Designing a nanobody against a RelE/ParE family toxin

The target was a type II toxin-antitoxin system RelE/ParE family toxin from Enterobacterales, possibly one domain of it: MRMDNLLRLFVEWSYNKERKKSGITDFQLRQLVVELLADPKDGSLGGGVYKKRVALQAGTRGGARTIIIYHQGDRVYFLDGWEKKDVPKSGPEIPPNVLNFYKLQSRMFKSKTENQIKTDLENKVYIEMAKAEVEKKYD

The starting binder was a nanobody of 113 residues: QVQLVESGGGLVQPGRSLRLSCAASGYEREIAHMAWYRQAPGKQRELVASIFSKVSTIYADSVKGRFTISRDNGKNTVYLQMNSLKPEDTAVYYCNVIRFNYWGQGTQVTVSS

This is the structural model for those sequences.
């Protein structure tokens, strides 16, 4: 059943550029998936949207945040992110209109067909990372 | 600091068209997530259209089939083509960069006989 334990991982094109500038590695993104599967309620914003914390190198206080779209048994999308130090001083870190935008994207990604995903990859809307293995729950 | 400047608003008769533009400056990279909102007097600001990444678009039900969001390839400029305008479209239209919730100053659209 090893093929049933592989999750496809996608990184939105703009976030991919930004996370690399922040020094966030593919390994760290995979570790976020491990964390997400181990505790699905932690960081949940509803609608398959998650905010996860990522530590940064060189002593950056507060680290970074990554927005993940995940529905059980489906593909993982790394949608957006920011360094904590760059969050505006006033207002919520994720304003209501931004959260609504993430939830709309989550619904759209959940409904994508394999042909639509193929087209998105050809258009470089997102980058596919190497797949992630998940542990079997019942072993 | 990212700054957003909207343009293209005006006074038009019902059934006519307008094209709004939003230029983002103060950036060193492409901004992939931009949106248009509008606010009529006495009402809350509402999403009109958004563009995610290169091709993913979302429209409010009230503007579907009449409004089109688009962007210049490789530039931080987004457009809103507004066709078949109705008096109910009268509002200040705001451009928004979604990630950190940056907003422009708005451009007035008035649809009236």
């Amino acid at each position: 059943m090893r093929m049933d334990n592989l999750l496809r991982l996608f990184v939105e094109w703009s976030y991919n550029k930004e996370r690399k500038k922040s020094g966030i590695t593919d390994f760290q993104l995979r570790q976020l998936v491990v964390e997400l599967l181990a505790d699905p309620k932690d960081g949940s914003l509803g609608g398959g949207v998650y905010k996860k914390r990522v530590a940064l190198q060189a002593g950056t206080r507060g680290g970074a945040r990554t927005i993940i779209i995940y529905h059980q048994g489906d593909r993982v999308y790394f949608l957006d992110g920011w360094e904590k130090k760059d969050v505006p001083k006033s207002g919520p870190e994720i304003p209501p209109n931004v959260l609504n935008f993430y939830k709309l994207q989550s619904r759209m990604f959940k409904s994508k067909t394999e042909n639509q995903i193929k087209t998105d990859l050809e258009n470089k809307v997102y980058i596919e990372m190497a797949k992630a293995e998940v542990e079997k729950k019942y072993d | 600091q990212v700054q957003l400047v909207e343009s293209g608003g005006g006074l038009v008769q019902p059934g006519r068209s307008l094209r709004l533009s939003c230029a983002a400056s103060g950036y060193e990279r492409e901004i992939a997530h931009m949106a248009w909102y509008r606010q009529a007097p006495g009402k809350q600001r509402e999403l009109v259209a958004s563009i995610f990444s290169k091709v993913s678009t979302i429209y409010a039900d009230s503007v579907k089939g009449r409004f089109t969001i688009s962007r210049d390839n490789g530039k931080n400029t987004v457009y809103l083509q507004m066709n078949s305008l109705k008096p109910e479209d009268t509002a200040v239209y705001y451009c928004n960069v979604i990630r950190f919730n940056y907003w422009g100053q708005g451009t007035q659209v008035t649809v009236s006989s």

The site combined target helices (W13 to K21 and N97 to M108), strands (E12 and Y77 to W82) and nearby loops. The nanobody's CDR1 lay against the toxin's W13, K17 and E18, while CDR2 reached from the toxin's E12 to L104 and M108. CDR3 met the toxin's E18, the stretch from D80 to P88, and P95 to F101. Numbering runs sequentially along each chain, with no antibody scheme.

Every structure and binding outcome here was computed, and none was measured. Each mutant was made from, and compared with, the working design, meaning the best sequence up to that point.

N101Y, in CDR3, was predicted to diminish binding. The asparagine had rested on target P95 and hydrogen-bonded to target N97. Tyrosine may have been too long for that short polar contact, but the mutant could not be placed reliably, so this remained a guess.

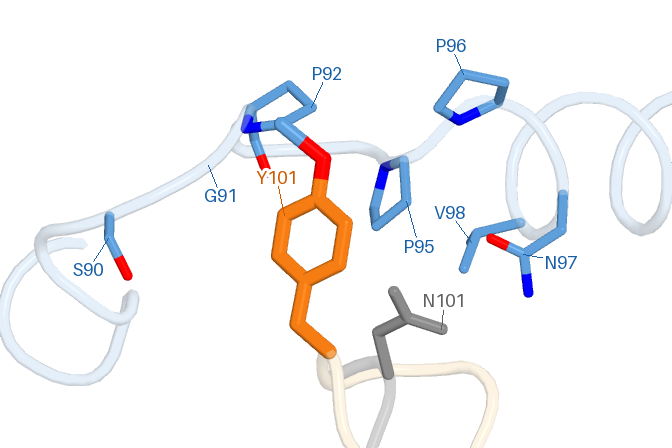
N101Y near target P95, N97 and V98, with the old side chain gray, the new one orange and target residues blue. Only one of the repeated predictions is pictured each time, with dashes for its possible hydrogen bonds; the text goes by what most predictions agree on, which may be fewer bonds.

T57A, in CDR2, was also predicted to diminish binding. Neither side chain touched the target steadily, yet binder E30 lost its packing on target W13, and binder R99 its salt bridge to target E18. Any effect was presumably indirect, perhaps through loop shape.

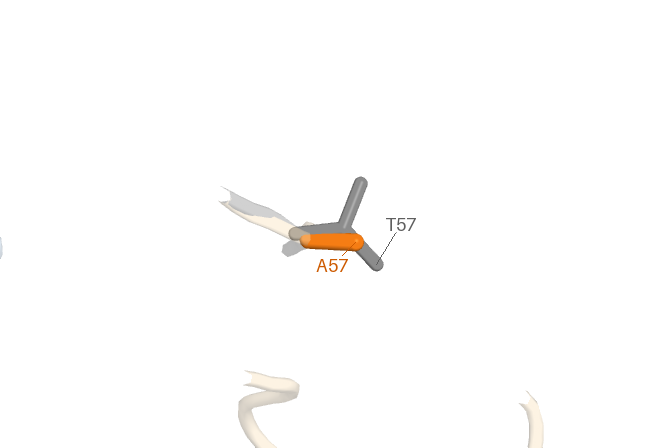
T57A, with the old binder laid onto the new pose and no target residue close enough to draw.

K54L/V55L/R99K was predicted to boost binding and became the working design. In CDR2, L54 kept the contact with target W13 and added V125. L55 packed on target E12, V125 and Y126, where valine had only grazed V125. In CDR3, K99 preserved the salt bridges to target E18 and D80 and gained a hydrogen bond to the G81 backbone. Both the added hydrophobic packing and the lysine's bond were plausible causes, and this mutant could not separate them.

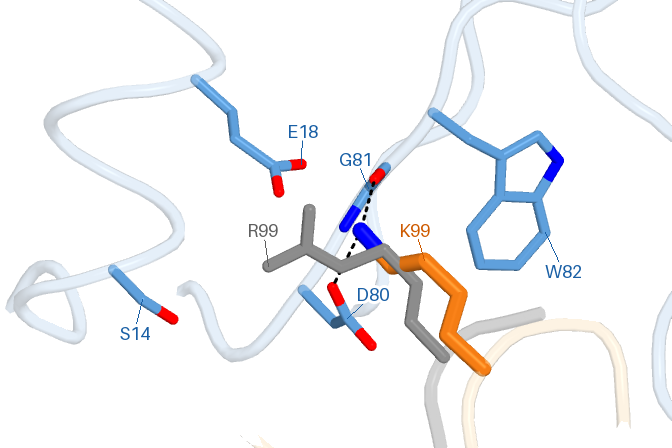
R99K among target S14, E18, D80, G81 and W82.

For H33F/L54R/K99R, the prediction was diminished binding. In CDR1, F33 packed on target F101, whereas histidine had only brushed S14 and D80. However, R54 gave up the leucine's packing on target W13 and V125, and R99 kept the bridge to target D80 but lost E18 and G81. Those losses may have outweighed the new aromatic contact.

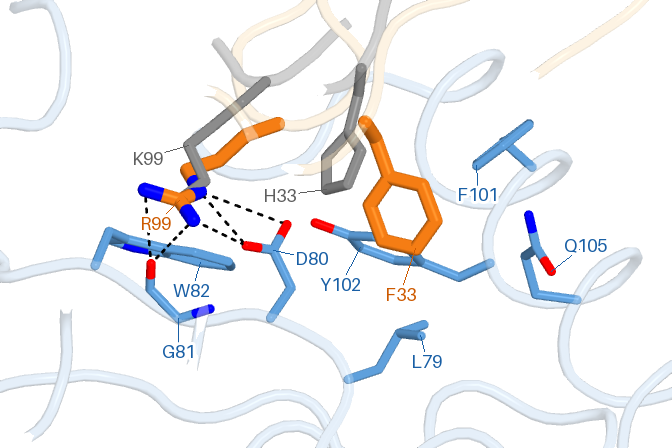
K99R and H33F near target D80, G81, W82 and F101.

L55G on its own was predicted to diminish binding. The leucine's packing on target E12, V125 and Y126 disappeared, and binder F52 also lost target L79. Glycine offers no side chain to bury and makes a loop more flexible, so the result suggested that the leucine's bulk was useful.

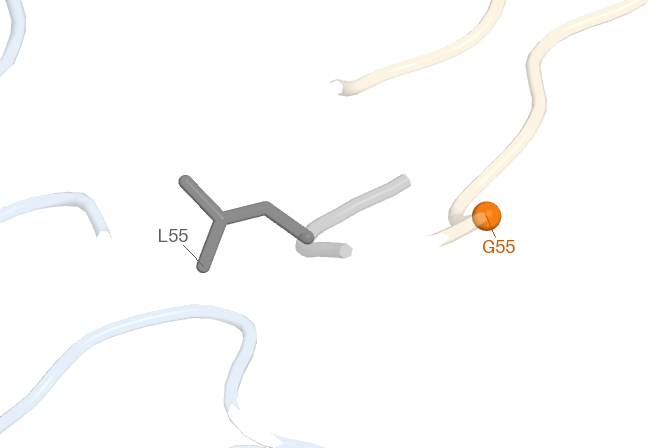
L55G, with the old binder laid onto the new pose and no target residue within drawing range.

I98V/K99Q/Y102F, all in CDR3, was predicted to diminish binding sharply, and gave no dependable pose. Binder I98 had packed on target V98 and F101, and K99 had paired with target E18 and D80, while binder Y102 hardly touched anything. Removing a positive charge beside acidic residues was a likely cost, though unproven.

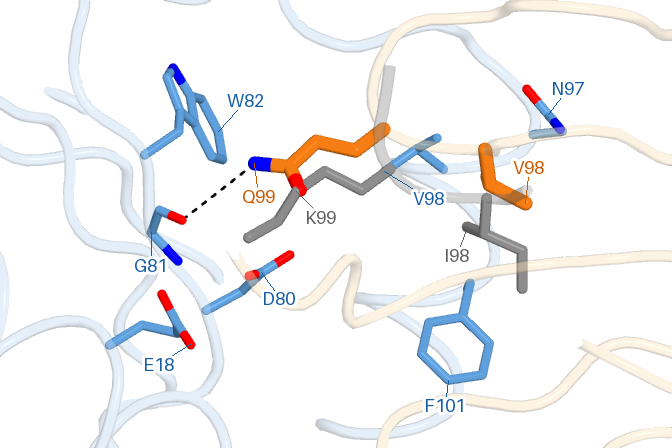
K99Q and I98V near target E18, D80, V98 and F101.

I58Y, in CDR2, was predicted to boost binding greatly and was carried forward. Both side chains packed on target L104. Elsewhere, binder H33 gained target E12 and F101, and binder F52 gained E12, while some other packing was lost. The broad ring may have seated the binder better against the helix, but the contacts did not fully explain so large a gain.

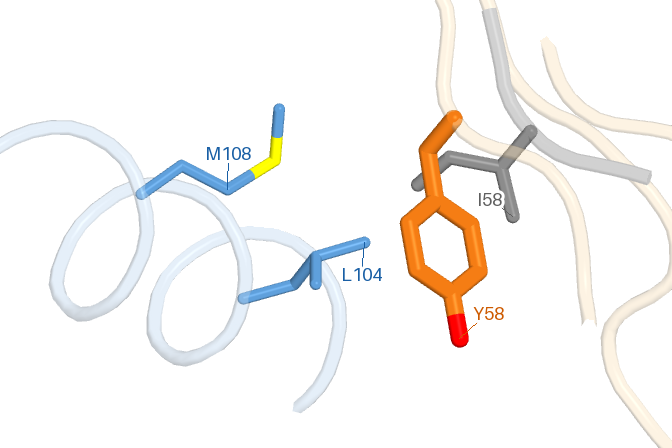
I58Y beside target L104 and M108.

F52L/S53G/L54F left predicted binding about unchanged and was not kept. L52 retained most of the phenylalanine's packing, including target L79, F101 and Q105. G53 lost the serine's hydrogen bonds to target E12 and W13, and F54 lost W13. Why these CDR2 losses cost so little was unclear.

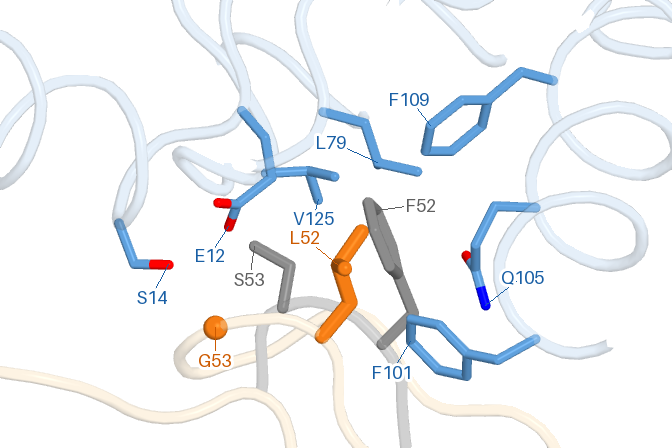
F52L and S53G near target E12, L79, F101 and Q105.

With S53A/Y58H/N96E, binding was predicted to diminish steeply. A53 still packed on target E12 but lacked the hydroxyl for hydrogen bonding. H58 stayed on target L104, and E96, in CDR3, kept a hydrogen bond to target N97. Binder F100 lost target W82 and D86. Since the previous mutant had tolerated losing the serine, the smaller, more polar ring at 58 or the new charge at 96 may have mattered more.

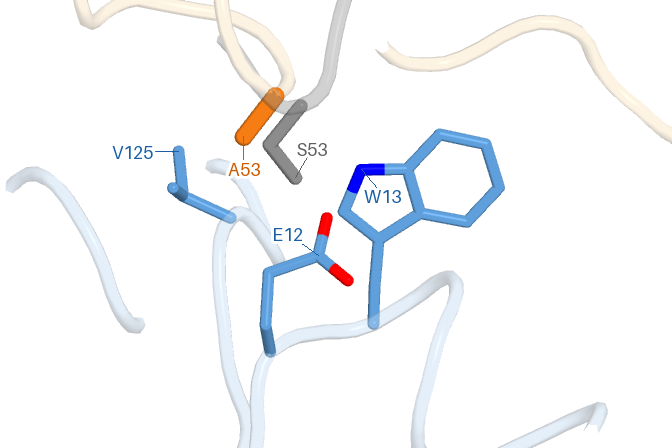
S53A beside target E12, W13 and V125.

E30V/A32G/F52L was predicted to boost binding and became the working design, although the substituted residues made fewer contacts. V30 gave up the glutamate's packing on target W13 and salt bridge to K17. G32, like the alanine, scarcely touched the target, and L52 packed only on target F101 and Q105. Their neighbors gained, however: binder H33 hydrogen-bonded to the backbone of target L79, and binder S53 to that of target S14. The smaller side chains may together have let CDR1 and CDR2 settle closer.

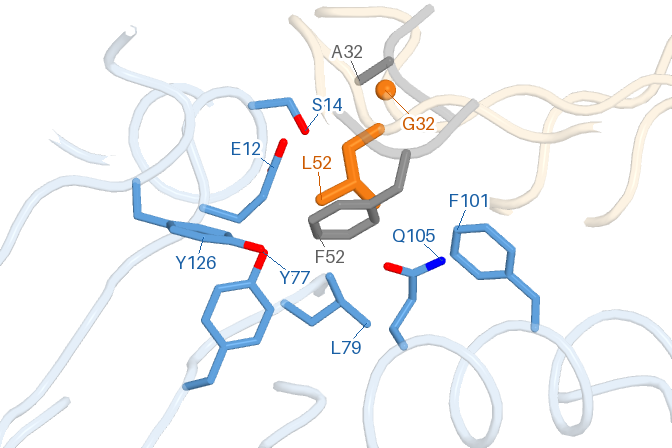
F52L and A32G near target E12, S14, F101 and Q105.

L52W was predicted to diminish binding severely. Tryptophan kept target F101 but lost Q105, and the newly gained backbone hydrogen bonds of binder H33 and S53 both vanished. As leucine and phenylalanine had each been accommodated here, the larger indole probably wedged the surfaces apart.

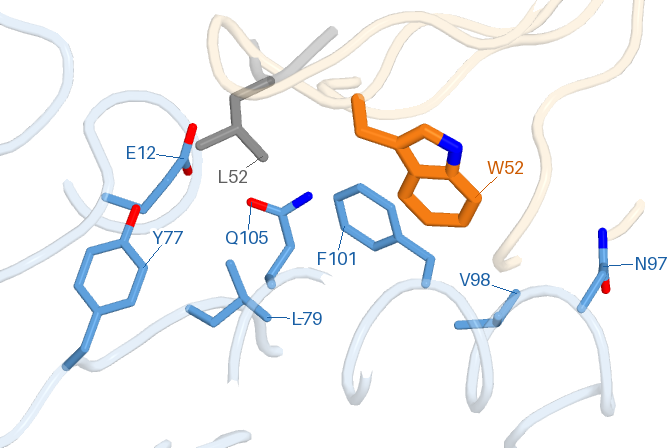
L52W among target E12, L79, F101 and Q105.

V30P/H33Y/N96E was predicted to diminish binding greatly, with no trustworthy pose. Binder V30 and N96 had made only glancing contacts, but H33 had packed on target E12, L79 and F101 and bonded to the L79 backbone. Tyrosine may not have fitted that niche, although the proline or the new charge could also have been responsible.

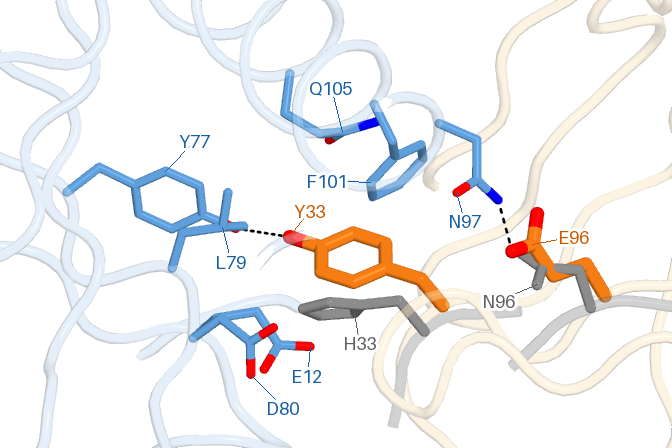
H33Y and N96E near target E12, L79, N97 and F101.

For S50A/L52R/S56T, binding was predicted to diminish sharply. A50 still packed on target F101, and T56 lost only faint contacts. R52 left target F101 and Q105 to form a salt bridge with E12, while binder H33 and S53 lost contacts with that same glutamate. The arginine may have displaced interactions worth more than its new ion pair.

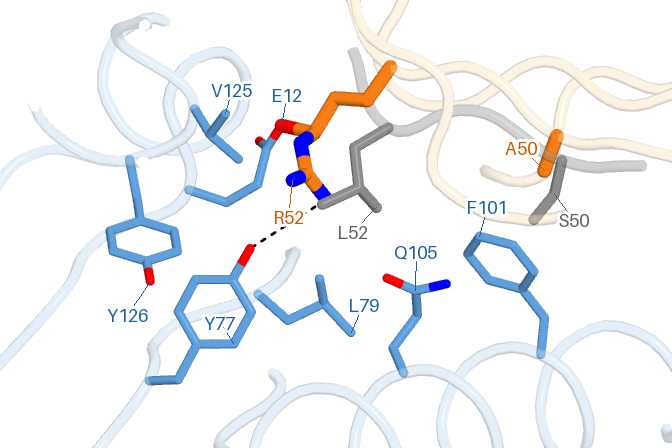
L52R and S50A near target E12, F101 and Q105.

S53P/T57I/Y58R was likewise predicted to diminish binding heavily, and its placement was uncertain. Binder S53 had bonded to target E12 and S14, using its backbone as well as its hydroxyl, and proline has neither a hydroxyl nor a backbone NH. Binder T57 had been peripheral, but Y58 had covered target L104 and M108, a hydrophobic patch probably ill suited to arginine.

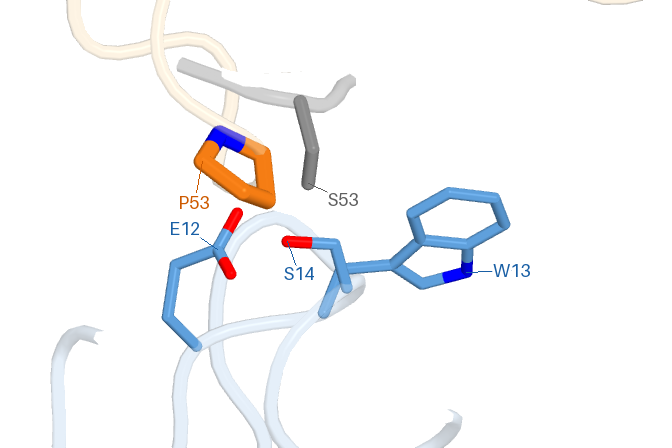
S53P beside target E12, W13 and S14, with the mutant laid onto the earlier design's pose.

R29L/S53G/F100K was predicted to diminish binding greatly. Position 29 lost only light contacts with target E18 and K21, but G53 lost the bonds to target E12 and S14. K100 paired with target E18, abandoning the phenylalanine's place on W82, D86, V87 and P88, and the whole binder shifted. Glycine at 53 had been tolerated in an earlier background, which made the lost aromatic ring a strong suspect.

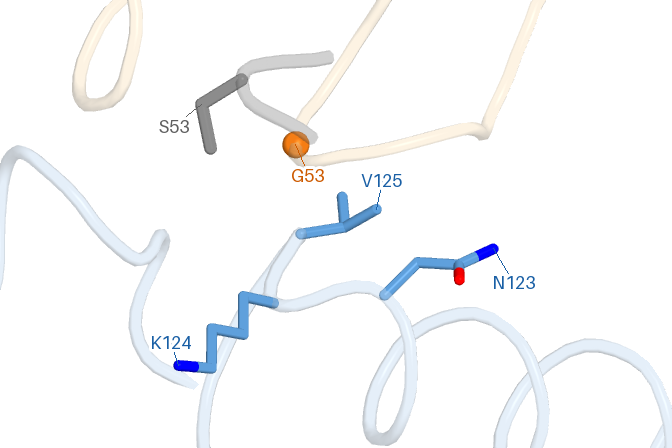
S53G near target N123, K124 and V125, with the old binder laid onto the new pose.

The prediction for R29M/L52A/N96L was diminished binding. Positions 29 and 96 remained marginal to the interface. A52 no longer reached target F101 or Q105, and binder S53 lost its hold on target S14. Alanine was probably too small to fill the leucine's space.

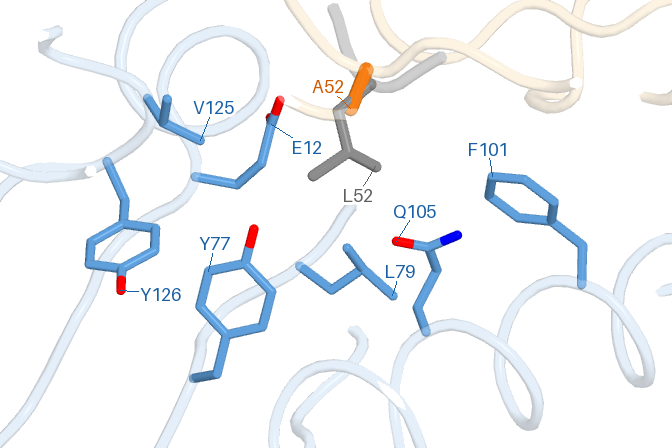
L52A near target E12, F101 and Q105.

L52S/S53L/K99S was predicted to diminish binding drastically and yielded no reliable pose. It removed the leucine that packed on target F101, the hydroxyl beside target E12 and S14, and the charge facing target E18 and D80. Any of these could have contributed.

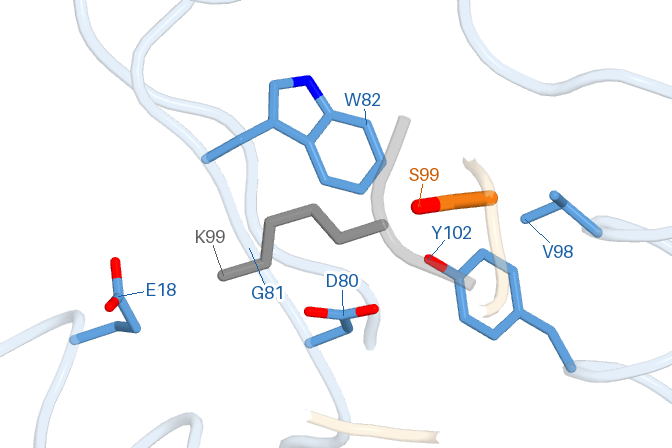
K99S near target E18, D80, G81 and W82, with the mutant laid onto the earlier design's pose.

Y58P/I98S/F100I was predicted to diminish binding by a wide margin. P58 only skimmed target L104, S98 lost the packing on target V98, F101 and Y102, and I100 retained just a trace of contact with target P88. The binder moved, plausibly because hydrophobic support had shrunk in both CDR2 and CDR3.

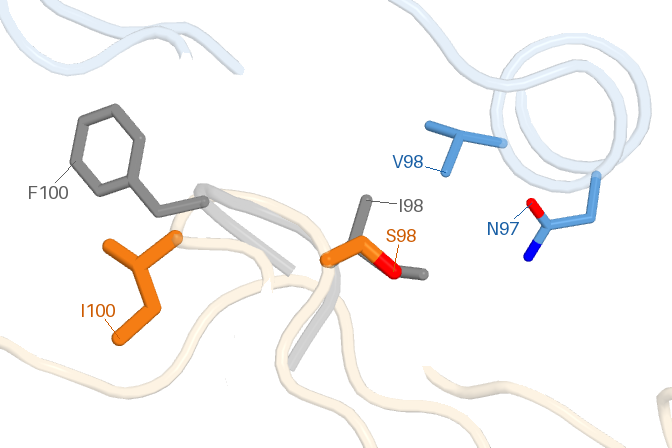
I98S and F100I near target N97 and V98, with the old binder laid onto the new pose.

The best design therefore carried E30V/A32G/F52L/K54L/V55L/I58Y/R99K. It had a confidently modelled interface and was predicted to bind far better than the starting nanobody.

Its sequence was: QVQLVESGGGLVQPGRSLRLSCAASGYERVIGHMAWYRQAPGKQRELVASILSLLSTYYADSVKGRFTISRDNGKNTVYLQMNSLKPEDTAVYYCNVIKFNYWGQGTQVTVSS

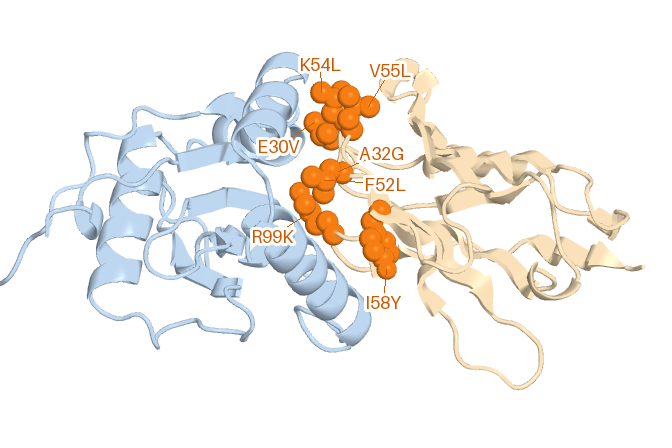
The final complex, with the target pale blue, the binder pale orange and the side chains that differ from the start as orange spheres.

Overall, the predictions favored well-fitted hydrophobic side chains around a few polar contacts. Single substitutions gave the clearest evidence: tyrosine at binder position 58 over target L104 and M108, leucine rather than glycine at 55 near target V125, and leucine rather than tryptophan at 52 against target F101 and Q105. They also supported keeping binder T57, and binder N101 beside target N97.

Other preferences were inferred from grouped substitutions. Binder I98 suited the patch around target V98 and F101, binder F100 the surface from target W82 to P88, and binder L54 the ring of target W13. Position 99 appeared to need a positive charge facing target E18 and D80, with lysine also reaching the G81 backbone. Binder H33 and S53 supplied hydrogen bonds to target L79, E12 and S14, possibly helped by small side chains at 30 and 32.

The predictions disfavored overfilling or emptying position 52, trimming the hydrophobic residues of CDR3, and neutralizing position 99. They also argued against trading packing at 52 or 100 for a charge, even when a new salt bridge formed.